Interviewer: The target is a GNAT family acetyltransferase from Marvinbryantia: MMEKMTSAELFGGRVREFKKKNRPVVTNCFFVPSEVEDMVRQEKLYVEETEGALCIQVRETYYSRLYYYMRADAELPALSDWKQPVILDTVFRGDETAALEKCGVSRWCAHGFAPYKRYRRMECAKEDFCPPADQTEKLAAYPIVPLAPEDYPAVAALWESSLDIYSTLLPGAAEFAGYCEKKQVIGMRLPDGTAGAVIMALPKGKTGFMQHLVVSSGFRGLGMGRTLFCGATEYLLTEGGASKVNFWVDEENKHAIAIYQKMGYIYDGIISRQFLLREK

The starting design is a 92-residue minibinder: MFKKVLREVLSEMAKEGVTSSWELSVRLEERYAGMSEEERELAKRQIKFLNFLRYQNGFEDIDLGNAELAFEKAKLDDIDFGTDNVDMFKRY

The two are predicted to dock like this:
């Protein structure tokens, strides 16, 4: 039965005592204390312990995220009492079968989690960046601009209708406004003034990171997505001060991947693999 | 710079007889408390990557022993805490 965690210190102690009793463990949980403090403050951190497994749920608006510490021979909990859907994610390099076995995710797959999404990380070094020679004349009416906090209703609606909800953590209004203040949300405005294409471009020191690229369905086919992605890359490599840019792409998005490879992006070997416990 | 901070914290913990990986993470974050938001956010990612490496490569013994032994067992001289590696968990 899931128990709400009321302090980060209690959570840390719980993990420590579990690991003492159950060595060796496998895990997908790498939280830092400040993240746990935030989750406790938001009242969304829950734990359940079985013989050999410490199960951790972070309850989000539309799904829960599963984390764990467990022995290889752990008794996994009955899932019928769990609030669904539940997402299990793991990140690794190298052979997927070996990685999923080593971290214990294969046990959860046998227990009822089904394959969901597979994301590949791609990267582009500044010296390898090859922007397309394409003209922006057909997009002259849609310059790339920093977006403002008042763009949030249109951007949020576009993100929610276009991105996969279970593989995305979208900012709320206050967080969005903070990103706008730092000029980390850029996009293109439609003729009515609303944002019709958007991407987040996040400087992370020497590495820039991009996420949440979307284009309004009524405006696809004009090259907005490619142009915005290219512009965000250039922004991060110049004004952002980055020497490299990376982002996660759904492996099935073959068309977009081909476009990015022409710009100088390559796979960096890191994979995010997701599994879903479905609602009945 | 992260490796220097990490070595210092492990050394302090060894002198005090503290072997908790949770406590290691707490002390590491405390070392960055007065830093810029960007520096604190980078440190969080570096700590997450360290936690990942401890389990991927059997670095669990880093919770035990002295700082030099823990550093050797974690193979920290071979590890790049640059953004290429520490950003692998950004999906969340």
């Amino acid at each position: 039965m899931m128990e709400k965690m009321t302090s980060a210190e209690l959570f840390g102690g719980r993990v420590r005592e579990f690991k003492k009793k159950n060595r060796p463990v496998v895990t997908n949980c790498f939280f830092v204390p400040s993240e746990v403090e935030d989750m406790v403050r938001q009242e969304k951190l829950y734990v359940e312990e079985t013989e050999g497994a410490l199960c951790i749920q972070v309850r989000e608006t539309y799904y829960s995220r599963l984390y764990y510490y467990m022995r290889a021979d752990a008794e996994l909990p009955a899932l019928s009492d769990w609030k669904q859907p539940v997402i299990l994610d793991t990140v690794f390099r190298g052979d997927e079968t070996a990685a999923l076995e080593k971290c214990g995710v294969s046990r959860w797959c046998a227990h009822g989690f089904a394959p969901y999404k597979r994301y590949r990380r791609m990267e582009c070094a500044k010296e390898d960046f090859c922007p397309p020679a394409d003209q922006t004349e057909k997009l002259a009416a849609y310059p790339i601009v920093p977006l403002a906090p008042e763009d949030y209703p249109a951007v949020a609606a576009l993100w929610e209708s276009s991105l996969d909800i279970y593989s995305t953590l979208l900012p709320g209004a206050a967080e969005f406004a903070g990103y706008c203040e730092k000029k980390q949300v850029i996009g293109m405005r439609l003729p009515d003034g609303t944002a019709g294409a958007v991407i987040m471009a996040l400087p992370k020191g020497k590495t820039g990171f991009m996420q949440h690229l979307v284009v309004s369905s009524g405006f696809r086919g004009l090259g907005m997505g490619r142009t915005l992605f290219c512009g965000a890359t250039e922004y991060l490599l110049t004004e952002g001060g980055a020497s490299k840019v990376n982002f996660w792409v759904d492996e099935e998005n073959k068309h977009a991947i081909a476009i990015y490879q022409k710009m100088g992006y390559i796979y960096d070997g890191i994979i995010s693999r997701q599994f879903l416990l479905r609602e009945k | 710079m992260f490796k220097k901070v990490l070595r210092e914290v492990l050394s302090e913990m060894a002198k005090e007889g503290v072997t908790s990986s949770w406590e290691l993470s707490v002390r590491l974050e405390e070392r960055y408390a007065g830093m810029s938001e960007e520096e604190r956010e980078l440190a969080k990612r570096q700590i997450k990557f360290l936690n990942f490496l401890r389990y991927q490569n059997g670095f669990e013994d880093i919770d035990l022993g002295n700082a030099e032994l823990a550093f050797e067992k974690a193979k920290l001289d071979d590890i790049d805490f640059g953004t290429d590696n520490v950003d692998m968990f950004k999906r969340y």

How does it sit?

Designer: Every structure and binding outcome here is predicted from a modelled interface, not measured. On the binder's second helix, Trp22 nestles among target Ala8, Phe11, Gly12, Pro33 and Val36, while Glu29 hydrogen-bonds to target Ser34. The third helix gathers around target Phe30, and the tail loop lays Met88 and Phe89 against target Val91.

Interviewer: Would you expect changing binder arginine 45 to lysine and phenylalanine 52 to tyrosine to destabilise the complex?

Designer: No, it is likely stabilised, and both edits carry forward. Position 45 no longer crowds target Lys204, perhaps easing repulsion, although binder Arg91 now approaches that lysine. Tyr52 keeps an aromatic ring against target Phe30. Neither edit can take sole credit.

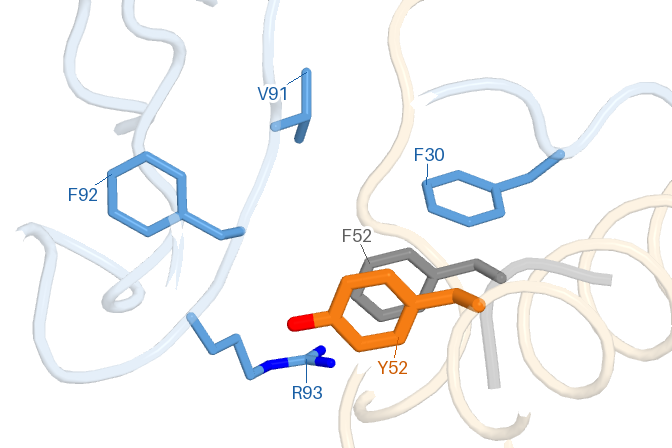
Phenylalanine 52 to tyrosine near target Phe30 and Val91, with the old side chain gray, the new orange and target residues blue. Each close-up shows one of several predicted models, with close polar atoms joined by dashes; the text counts only contacts that most of the models share.

Interviewer: If we change glutamate 38 to aspartate and methionine 88 to serine, does the binder hold on differently?

Designer: Yes, its predicted hold is weaker than that of the best design so far. Asp38, on the third helix, trades contact with target Gly205 for a salt bridge to Lys182. Serine hardly reaches the target patch that Met88 covers: Val91, Phe92, Arg93 and Ile270. Losing that largely hydrophobic packing may outweigh the bridge.

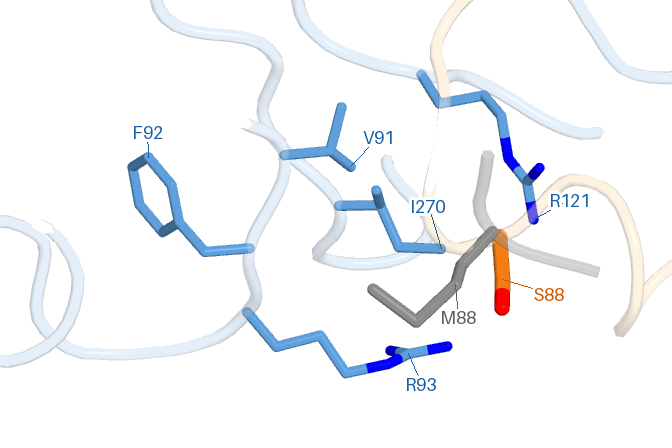
Methionine 88 to serine beside target Val91, Phe92, Arg93 and Ile270.

Interviewer: Does binding rise after lysine 90 to leucine and arginine 91 to tyrosine?

Designer: No, it is predicted to fall. In the tail, position 90 gives up a salt bridge to target Asp89 and contact with Trp248, meeting target Phe209 instead. Tyr91 leaves target Lys204 and hydrogen-bonds to the backbone of Leu169. These mixed exchanges offer no clear cause.

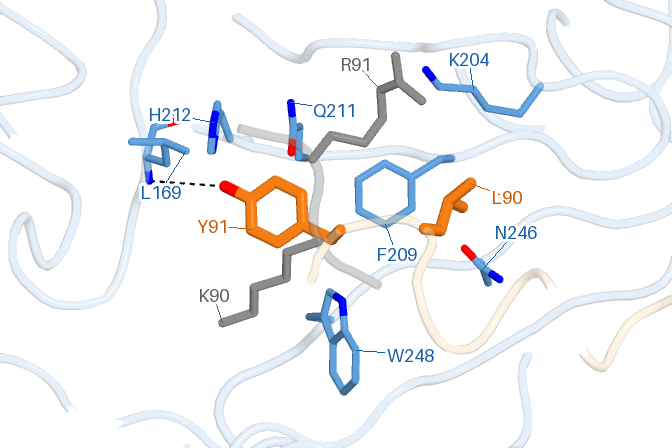
Lysine 90 to leucine and arginine 91 to tyrosine near target Leu169, Phe209 and Trp248, with the old binder overlaid on the new pose.

Interviewer: Is asparagine 85 to serine, with valine 86 to alanine, favourable or unfavourable?

Designer: Unfavourable, by prediction. Binder Asn85 makes a backbone hydrogen bond to target Arg93, which binder Val86 just grazes. Neither smaller replacement keeps a lasting contact, so this stretch of loop may sit less securely.

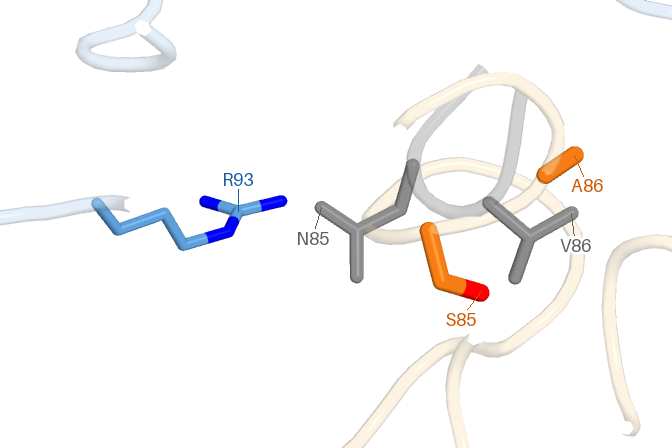
Asparagine 85 to serine and valine 86 to alanine near target Arg93, with the old binder overlaid on the new pose.

Interviewer: Would serine 25 to isoleucine and arginine 91 to tryptophan mature affinity?

Designer: No, they sharply erode predicted affinity. Ile25, on the second helix, keeps target Pro33 and adds Val32. Trp91 turns from target Lys204 and Phe209 toward Asp89, Thr168 and Leu169. Binder Met88 loses target Val91, so the bulky ring may disturb the tail, but the contacts hardly explain so large a drop.

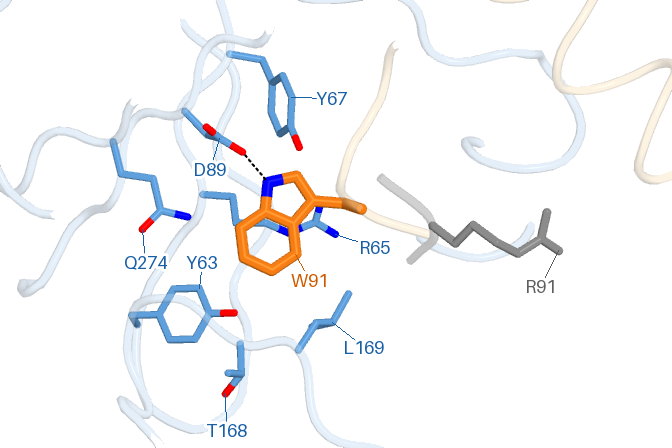
Arginine 91 to tryptophan near target Asp89, Thr168 and Leu169.

Interviewer: Do tyrosine 52 to isoleucine and tyrosine 55 to glutamine raise, lower or preserve binding?

Designer: They greatly lower it in the model. Both still touch target Phe30, but position 55 swaps its hydrogen bond from target Lys19 to the Val25 backbone, and the binder shifts. Broad aromatic rings probably seat the third helix better here.

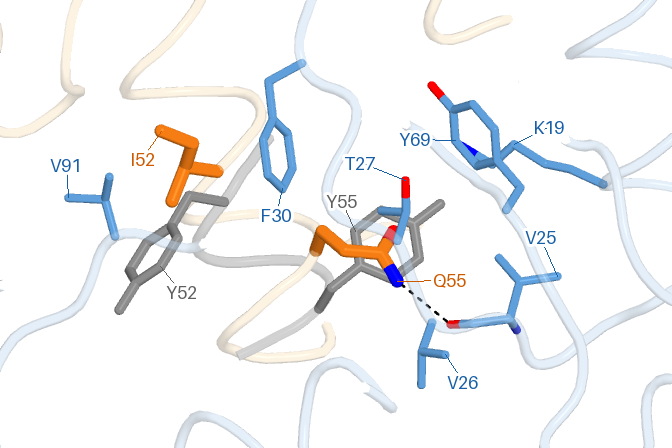
Tyrosine 52 to isoleucine and tyrosine 55 to glutamine near target Lys19, Val25 and Phe30.

Interviewer: Would you expect lysine 48 to aspartate and aspartate 84 to tryptophan to destabilise the complex?

Designer: Yes, it is likely much less stable. The edits remove salt bridges from binder Lys48 to target Glu35 and from binder Asp84 to target Lys244. The variant cannot be placed reliably, so its contacts are unknown, though an acid facing target Glu35 would plausibly be repelled.

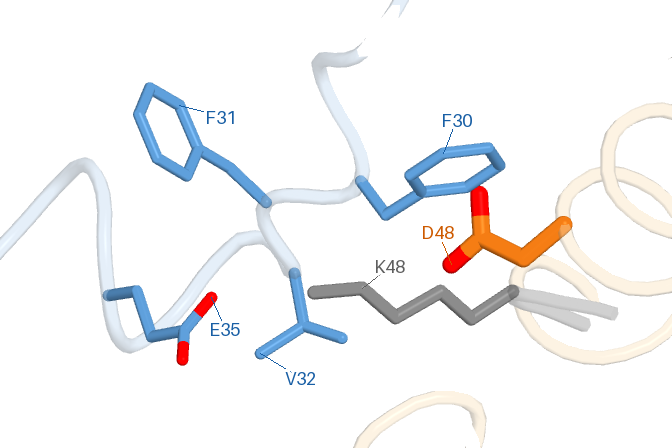
Lysine 48 to aspartate near target Phe30 and Glu35.

Interviewer: With methionine 88 to glutamate and phenylalanine 89 to serine, does the binder hold on differently?

Designer: Yes, it is expected to lose hold. Glu88 finds no stable partner, Ser89 gives up the ring's packing against target Phe30 and Val91, and the binder moves. As with serine at 88, polar side chains seem poorly suited to this greasy surface.

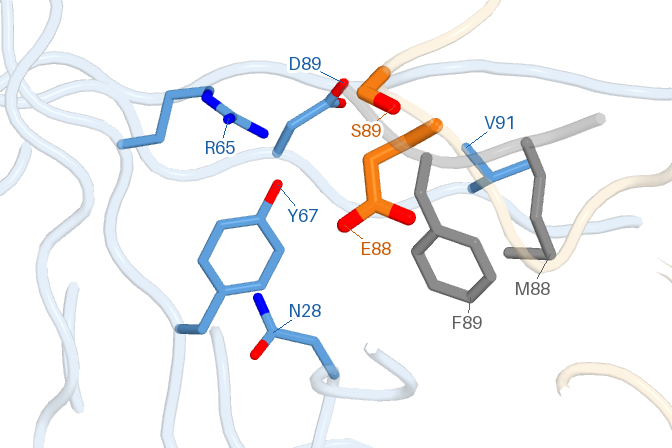
Methionine 88 to glutamate and phenylalanine 89 to serine near target Asp89 and Val91, with the old binder overlaid on the new pose.

Interviewer: Does binding rise after glutamate 29 to phenylalanine and asparagine 51 to tryptophan?

Designer: No, predicted binding falls steeply, and no trustworthy arrangement emerges. Phenylalanine cannot reproduce Glu29's hydrogen bonds to the side chain and backbone of target Ser34. Tryptophan may also be too large for Asn51's place against target Phe30.

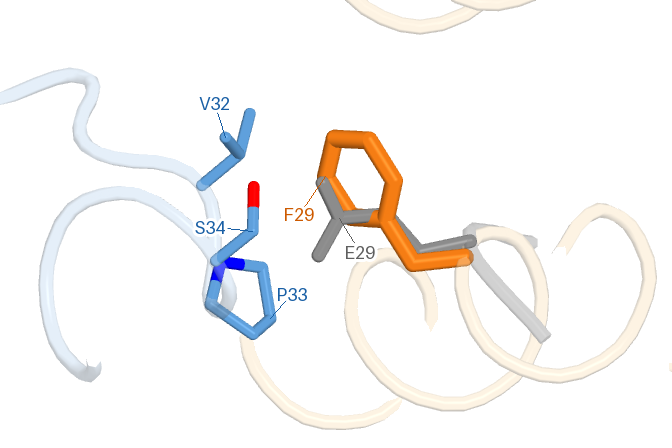
Glutamate 29 to phenylalanine near target Val32, Pro33 and Ser34, overlaid on the earlier pose.

Interviewer: Is asparagine 51 to aspartate, with tyrosine 55 to glutamate, favourable or unfavourable?

Designer: Strongly unfavourable in the prediction, with the binder's placement uncertain. Both original residues lie against target Phe30. Burying carboxylates beside that ring would probably be costly, as would losing the tyrosine's broad surface.

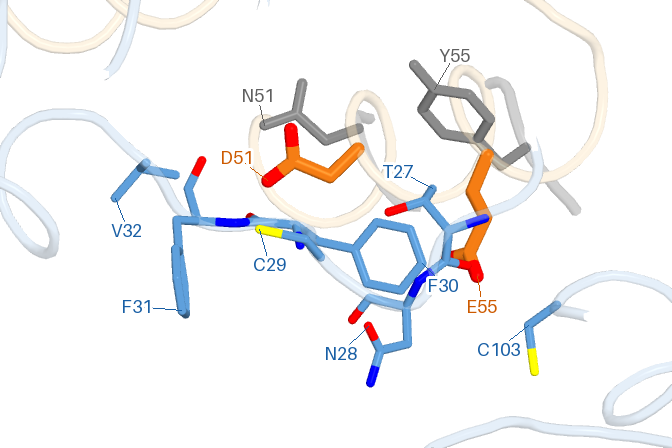
Asparagine 51 to aspartate and tyrosine 55 to glutamate near target Thr27 and Phe30, overlaid on the earlier pose.

Interviewer: Would glutamate 29 to phenylalanine with tyrosine 52 to valine count as affinity-maturing?

Designer: No, computed affinity erodes badly, leaving no dependable structure to inspect. Again the group that bonds to target Ser34 is gone, and valine offers target Phe30 less surface. Phe29 is a suspect in both variants, but it never appears alone.

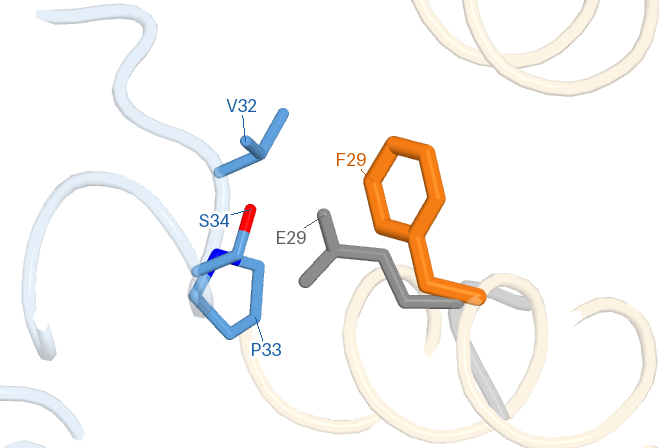
Glutamate 29 to phenylalanine beside target Val32, Pro33 and Ser34, with this variant overlaid on the earlier pose.

Interviewer: Do phenylalanine 59 to valine and lysine 90 to aspartate raise, lower or preserve binding?

Designer: They raise predicted binding, and both join the best design so far. Loop position 59 has no persistent target contact either way. Position 90 loses its salt bridge to target Asp89 and replaces packing against target Trp248 with a backbone hydrogen bond to it. Binder Phe49 and Tyr92 gain target Arg93 and Thr168 respectively, while binder Asn85 loses its hydrogen bond. The tail may settle better, though the edits' effects cannot be separated.

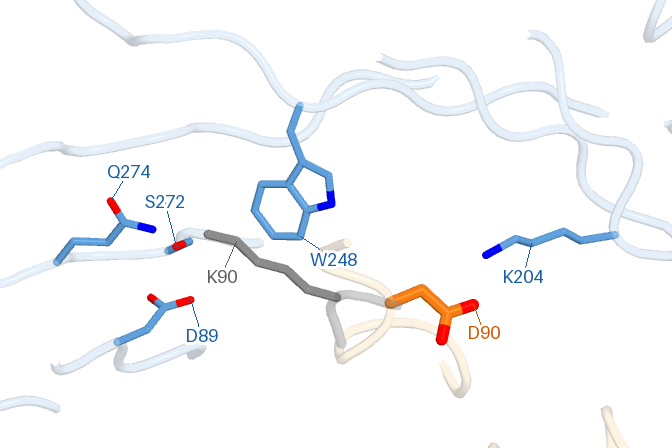
Lysine 90 to aspartate near target Asp89, Lys204 and Trp248.

Interviewer: Would you expect tryptophan 22 to lysine and methionine 88 to tyrosine to destabilise the complex?

Designer: Yes, it is likely destabilised severely, and the model settles on no convincing fit. Lysine would bring charge into the nonpolar patch around target Phe11 and Val36. A rigid tyrosine may not follow the surface around target Val91 as flexible methionine does.

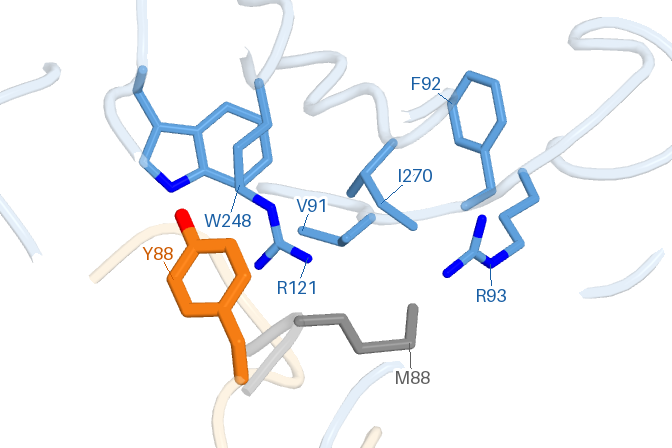
Methionine 88 to tyrosine near target Val91, Phe92 and Ile270.

Interviewer: If we change glutamate 29 to aspartate and isoleucine 47 to leucine, is the hold any different?

Designer: Yes, the modelled hold weakens. Leu47 keeps the third helix's contact with target Val32, but Asp29 only brushes target Pro33 and Ser34, without the hydrogen bonds. Its charge is unchanged, which suggests that reach matters.

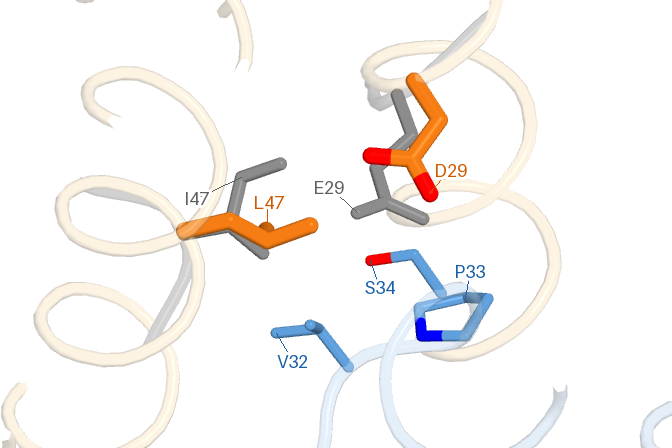
Glutamate 29 to aspartate and isoleucine 47 to leucine near target Val32, Pro33 and Ser34.

Interviewer: Does binding rise after tryptophan 22 to methionine and tyrosine 55 to aspartate?

Designer: No, it is predicted to fall a long way. Of the tryptophan's partners, Met22 retains only target Gly12. Asp55 keeps target Phe30 but loses Val26, along with packing and hydrogen bonds at target Thr27 and Lys102. Smaller side chains apparently leave both sites underfilled.

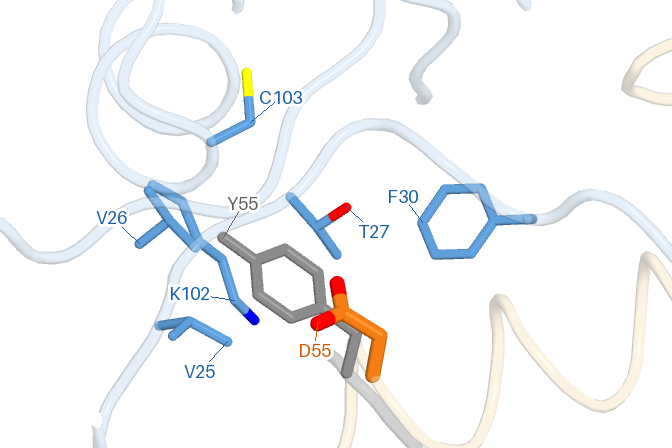
Tyrosine 55 to aspartate near target Val26, Thr27, Phe30 and Lys102.

Interviewer: Which design is best overall?

Designer: The one combining arginine 45 to lysine, phenylalanine 52 to tyrosine, phenylalanine 59 to valine and lysine 90 to aspartate. It ranks far above the start, with a confidently predicted interface: MFKKVLREVLSEMAKEGVTSSWELSVRLEERYAGMSEEERELAKKQIKFLNYLRYQNGVEDIDLGNAELAFEKAKLDDIDFGTDNVDMFDRY

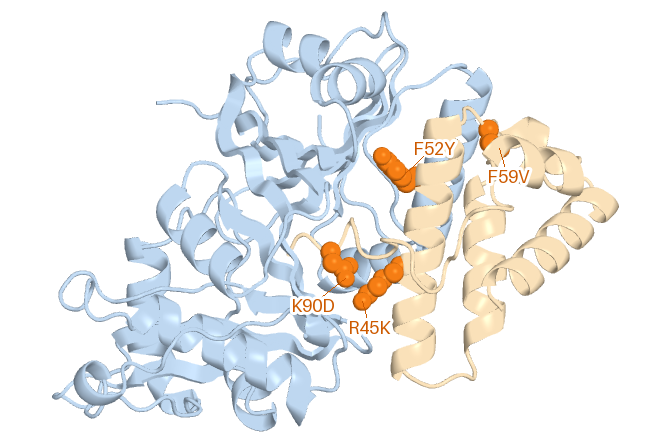
The final complex, with the target pale blue, the binder pale orange and side chains that differ from the start as orange spheres.

Interviewer: What does this target want from a binder?

Designer: The edits come in pairs, so each position's role is inferred. On the binder's helices, the predictions favour a large aromatic at 22, glutamate at 29 to reach target Ser34, and a positive charge at 48 opposite target Glu35. Around target Phe30, they favour a compact neutral residue at binder position 51 and tyrosines at 52 and 55.

In the tail, they favour flexible, hydrophobic Met88 and aromatic Phe89 against target Val91, followed by Asp90 and Arg91, the latter hydrogen-bonding to target Ser167 and Ser272. They argue against acids at binder positions 48, 51 and 55, aromatic rings at 29 and 91, polar replacements at 88 and 89, and shrinking the aromatics at 22, 52 and 55.